The target is ribosome hibernation promoting factor: MQVNISGQHVEVTQPLRDYVLEKLARVESHFDKITNVQVIMKVEKLQQKVEATLQIPGGEVVANAEHEDMYAAIDALADKLDRQLKKHKEKQQSLLQGAAAR

The starting design is a 76-residue minibinder: NHHNNITPAQFRQYVIIIPILKPIIIKLKAIIKYRKENAEEGDEEGEEELDELMETLVELKLFYGDLKYPVRKYLQ

The predicted pose of the binder on its target:
């Protein structure tokens, strides 16, 4: 899994980078077909925002989160990604089981 | 990720700094809220000062997070 992390008008510090990588590694432990991740961090007014675009088989998954605390935004982002990837995995499994039941 | 832990010396400094920063951030948030609610139309100097306060708050919150996360990880 390749991860690119960038900031828009915000410095991506080493603690922030490490936290993003830790959370994404946990997501990958559940969904092993993630090939590339682009993470963008930004600040807008008083909100700290993070967006991730994940490349997976069959397309991409995009999630956004914001919070007054960037670390909380990253937590929410990881939760959203986990939910979206679970839905994608369940859809693929349902299609395979339906075909096998013929 | 054991390679990303802070040192014991850093940990001792961070646990002293964190409780000092929290009330400063809270007070700055209150000052900004008051200034926004009492802003006068056409006060360009006041608007510039408010923008500077908001930028300072964001920088303080980012710095605060960069202390809290490594401390939390150190204690795991």

Every structure and effect reported here rests on a computer model's assessment of the interface, not on measurement.

## Round 1: Gly65Arg

Gly65Arg is predicted to bind far more weakly than the starting design, which remains the baseline. Gly65, in the binder's second helix, only grazes the target's Tyr71. With a long, charged arginine there, the model cannot place this binder reliably, so there are no new contacts to explain the loss.

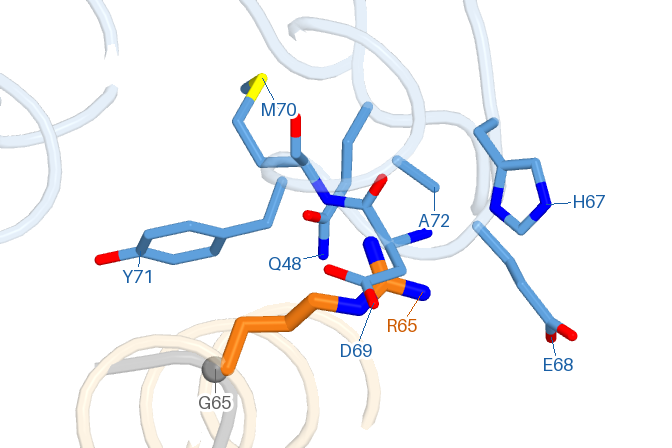
Gly65Arg laid onto the earlier pose, with the old residue gray, the new one orange and target residues Gln48 and His67 through Ala72 blue. Here and below, any dashes link polar atoms that lie close in one sampled model; a bond that most other predictions lack is treated as absent in the text.

## Round 2: Lys29Gln

Lys29Gln leaves predicted binding about the same and is not kept. Lys29, in the binder's first helix, forms a salt bridge with the target's Glu68, whereas the neutral glutamine finds no lasting partner. Binder Lys61 also stops packing against Glu68, which suggests that both contacts are dispensable.

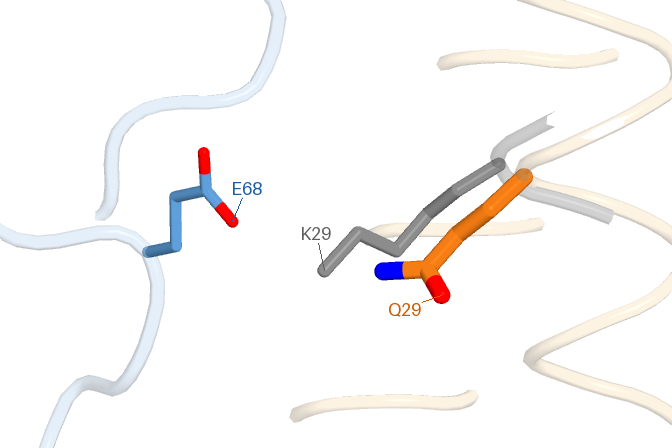
Lys29Gln with target residue Glu68.

## Round 3: Leu62Ser

With Leu62Ser, the design is predicted to bind much more weakly, so leucine stays. From the second helix, it rests against the target's Val10 and Gln48, while the serine variant has no dependable bound structure. A small, polar side chain probably cannot provide the nonpolar packing this spot needs.

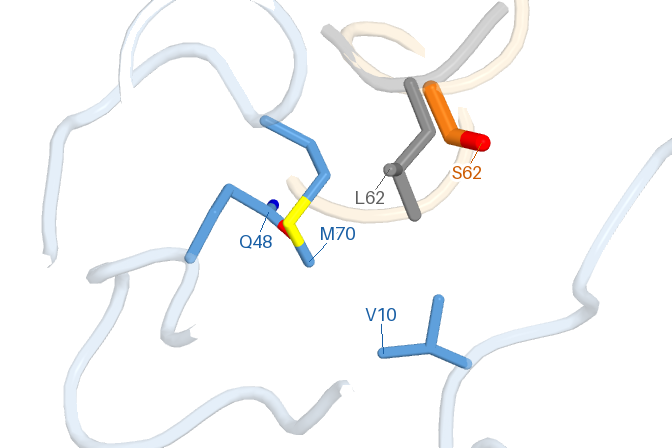
Leu62Ser with target residues Val10, Gln48 and Met70.

## Round 4: Asn4Phe

Asn4Phe makes no real difference to predicted binding, and the baseline stands. Asn4, in a binder loop, just brushes the target's Asp18. Phenylalanine lies against Gln14, Pro15 and Asp18 of the target, but covering this largely polar patch with a ring apparently earns little.

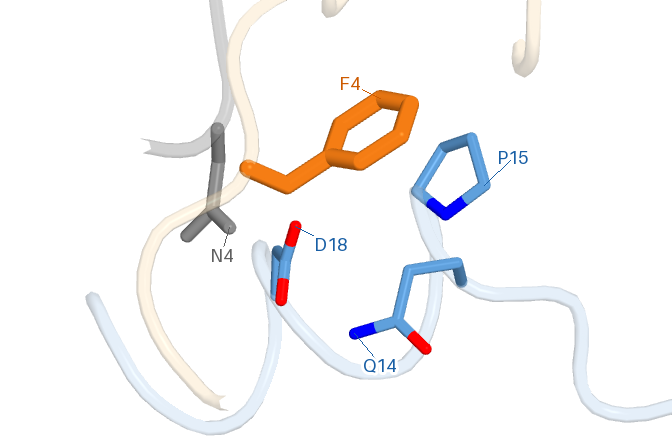
Asn4Phe with target residues Gln14, Pro15 and Asp18.

## Round 5: Tyr69Arg

The Tyr69Arg variant is predicted to bind far more weakly and is dropped. Tyr69, in the binder's second helix, packs against the target's Tyr19 and Tyr71 and hydrogen-bonds to its Glu22. Arginine could in principle pair with that glutamate, yet no convincing complex emerges. A flexible, charged chain seems a poor substitute for a rigid ring tipped with a hydroxyl.

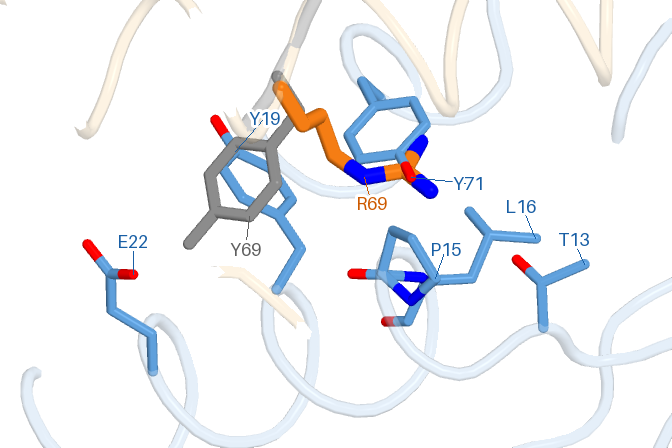
Tyr69Arg laid onto the earlier pose, with target residues including Tyr19, Glu22 and Tyr71.

## Round 6: Tyr69Phe

Tyr69Phe is predicted to bind more weakly, so tyrosine is retained. Phenylalanine keeps the ring that meets the target's Tyr19 and Tyr71 but lacks the hydroxyl for bonding to Glu22, and the binder's placement becomes uncertain. Since the loss is smaller than with arginine, both ring and hydroxyl probably contribute.

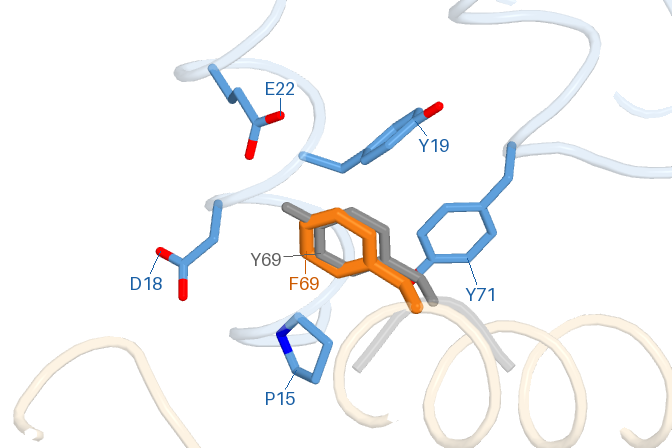
Tyr69Phe with target residues including Tyr19, Glu22 and Tyr71.

## Round 7: Leu57Met

Predicted binding holds steady with Leu57Met, which is not adopted. At this second-helix position, leucine and methionine both lean on the target's Leu46. They are hydrophobic and similar in size, so they plausibly do the same job.

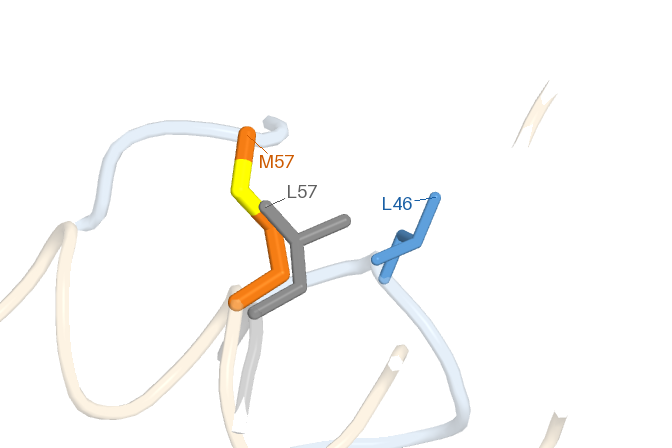
Leu57Met with target residue Leu46.

## Round 8: Pro70Phe

Pro70Phe is predicted to bind more tightly and becomes the baseline. Both residues pack against the target's Pro15, but other contacts shift. Binder Asn4 gains a hydrogen bond to target Asp18, binder Tyr69 now reaches Pro15, and binder Asp66 trades packing on target Thr13 for target Tyr71. Proline lacks the backbone NH used in helical hydrogen bonds, so replacing it may let the second helix settle better against the target.

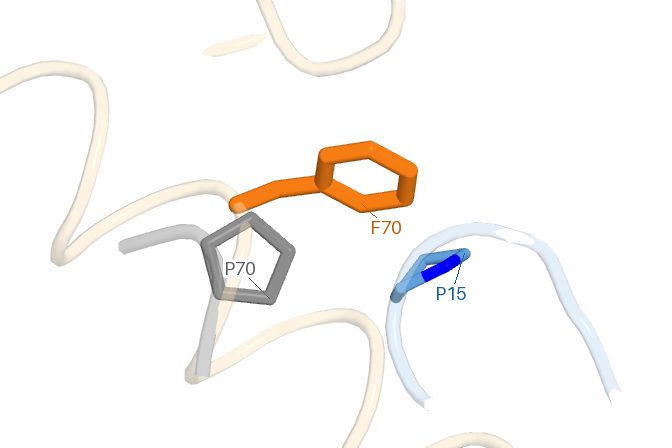
Pro70Phe with target residue Pro15.

## Round 9: Leu62Phe

Adding Leu62Phe gives a design predicted to bind more weakly, and it is discarded. In this baseline, binder Leu62 contacts the target's Gln48, while phenylalanine also reaches its Val10, Leu16, Val43 and Met70. Touching more residues need not mean fitting better. Together with the serine result, this suggests that the site prefers a medium-sized aliphatic side chain.

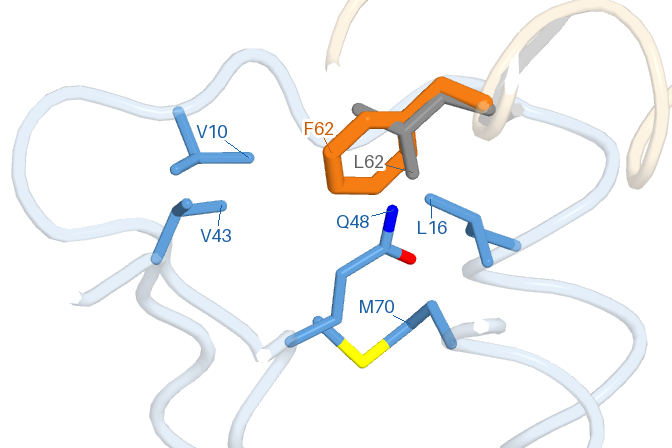
Leu62Phe with target residues Val10, Leu16, Val43, Gln48 and Met70.

## Round 10: Gly65Arg

On the Phe70 baseline, Gly65Arg is predicted to bind much more weakly and is set aside. The glycine makes only glancing contact with the target's Tyr71, and the arginine variant again has no trustworthy bound arrangement. Removing the binder's Pro70 is evidently not enough to accommodate it.

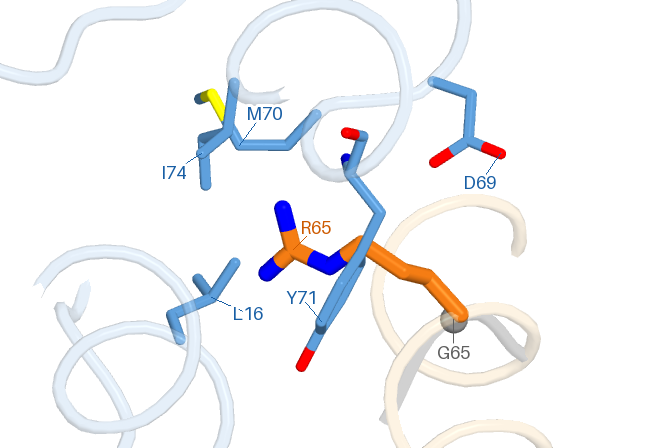
Gly65Arg laid onto the earlier pose, with target residues Leu16, Asp69, Met70, Tyr71 and Ile74.

## Round 11: Asn4Gly

Asn4Gly is predicted to bind about as tightly as the baseline and is not carried forward. The binder loop gives up its hydrogen bond and packing with target Asp18. Elsewhere, binder Asp66 regains packing on target Thr13, and binder Arg72 loses it on target Tyr19. With both phenylalanine and glycine tolerated, position 4 appears to matter little.

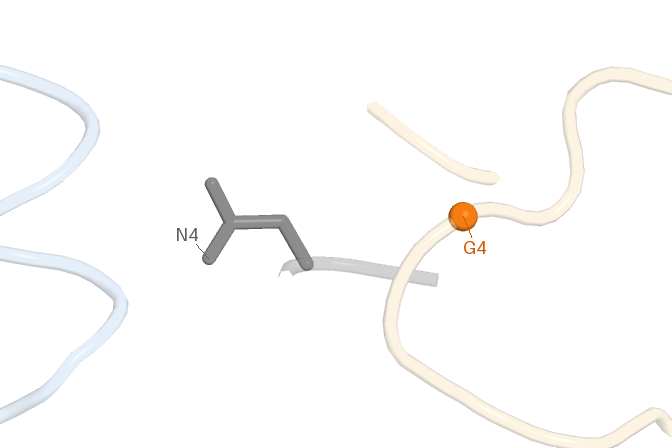
Asn4Gly with the old binder laid onto the new pose and no target residue close enough to draw.

## Round 12: Phe70Ile

With Phe70Ile, the design is predicted to bind more tightly, making it the new baseline. Isoleucine keeps the contact with target Pro15. Binder Asp66 picks up packing on target Thr13, while binder Asn4 loses its hydrogen bond to target Asp18 and binder Arg72 its packing on target Tyr19. The more compact side chain may seat the helix better, though the contacts alone do not establish why.

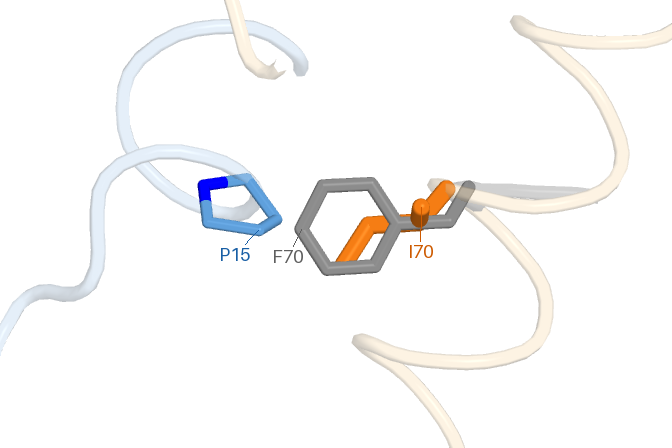
Phe70Ile with target residue Pro15.

## Round 13: Gly65Arg

On the Ile70 baseline, Gly65Arg is predicted to bind more tightly and is kept. Where glycine hardly meets the target's Tyr71, arginine packs against both Tyr71 and the nearby target Asp69, forming a salt bridge with the latter. This apparently outweighs losing binder Lys29's salt bridge and binder Lys61's packing with target Glu68, plus binder Asp66's packing on target Thr13.

The same mutation is strongly unfavorable with proline or phenylalanine at binder position 70, the only difference among the three backgrounds. That residue may set how the helix lies, and thus whether arginine can reach its partners.

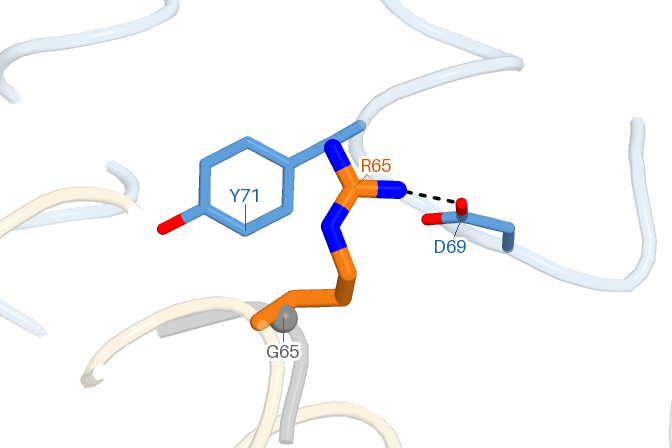
Gly65Arg with target residues Asp69 and Tyr71.

## Round 14: Tyr14Met

Tyr14Met has essentially no effect on predicted binding and is left out. Neither side chain at this position in the binder's first helix makes a consistent target contact, which likely explains the indifference.

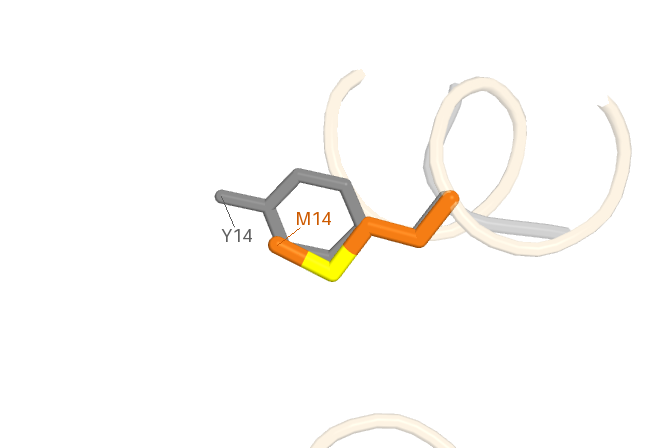
Tyr14Met, with no target residue near enough to draw.

## Round 15: Val15Ile

Predicted binding is about the same with Val15Ile, so valine stays. The mutation adds one carbon to a first-helix side chain that has no stable contact with the target before or after.

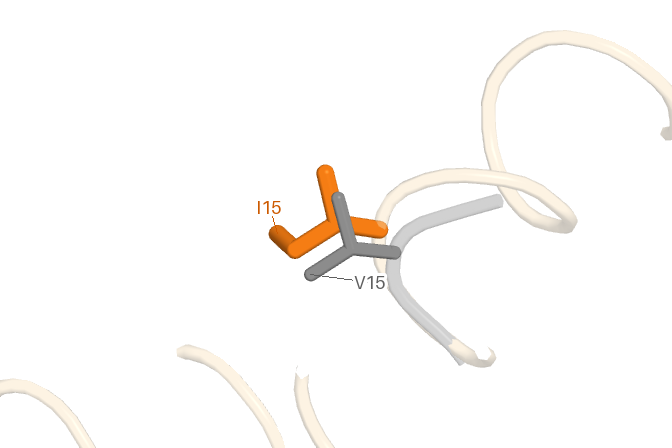
Val15Ile, with no target residue within drawing range.

## Round 16: Arg65His

Arg65His is predicted to bind about as well as the baseline, which keeps arginine. Histidine still packs against the target's Asp69 and Tyr71 but loses the salt bridge. Binder Lys61 now pairs with Asp69 instead, and binder Asp66 gains packing on Tyr71, so the neighbors may be compensating.

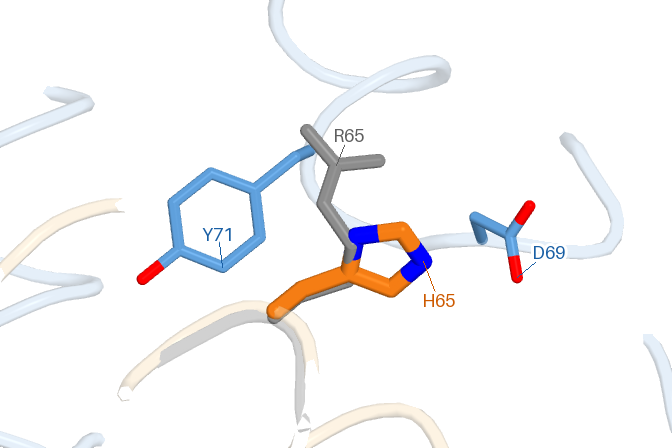
Arg65His with target residues Asp69 and Tyr71.

## Round 17: Arg72Met

Arg72Met leaves predicted binding effectively unchanged and is not taken up. Arg72, in the binder's second helix, only skims the target's Tyr19, and methionine makes no persistent contact, so there seems little to lose.

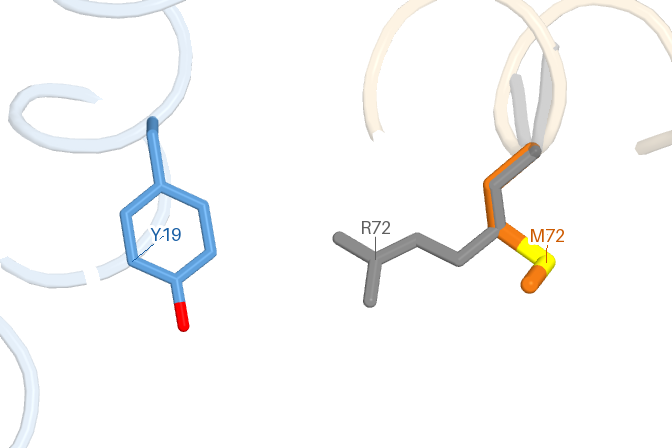
Arg72Met with target residue Tyr19.

## The final design

The best design is Gly65Arg + Pro70Ile, from round 13, and it is predicted to bind far more tightly than the start, with a confidently modelled interface.

Its sequence is: NHHNNITPAQFRQYVIIIPILKPIIIKLKAIIKYRKENAEEGDEEGEEELDELMETLVELKLFYRDLKYIVRKYLQ

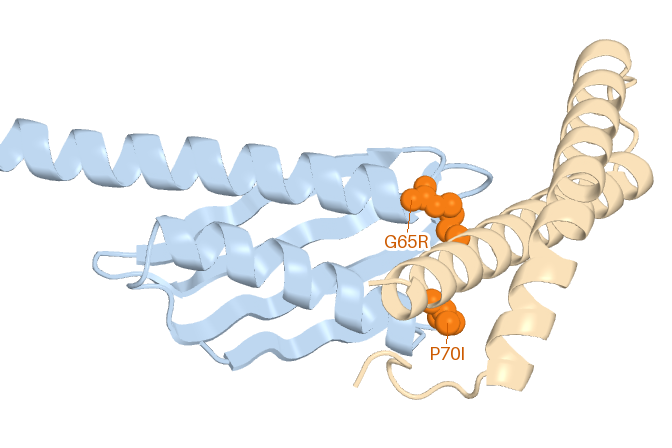
The final complex, with the target pale blue, the binder pale orange and side chains that differ from the start as orange spheres.

## What this target wants

The predictions favor an interface carried by the binder's second helix. At one end, hydrophobic Met54 and Val58 cover the target's Leu46, with Val58 also meeting its Val43 and Gln48, though neither position is varied. Binder Leu62 sits against target Gln48 and Met70, where a medium-sized aliphatic residue does best.

Further along, binder position 65 suits arginine or histidine against target Asp69 and Tyr71, with arginine helping only when binder Ile70 rests on target Pro15. Binder Tyr69 supplies a ring for the target's Tyr19 and Tyr71 and a hydroxyl for its Glu22. Two untested binder residues add polar contacts: Asp66 hydrogen-bonds to target Thr13 and Tyr71, and Lys73 forms a salt bridge with target Glu22.

The changes tried at binder positions 4, 14, 15, 29, 57 and 72 offer no predicted gain. The predictions argue against serine or phenylalanine at binder position 62, giving up the ring or hydroxyl at 69, leaving proline at 70, and adding Arg65 without Ile70.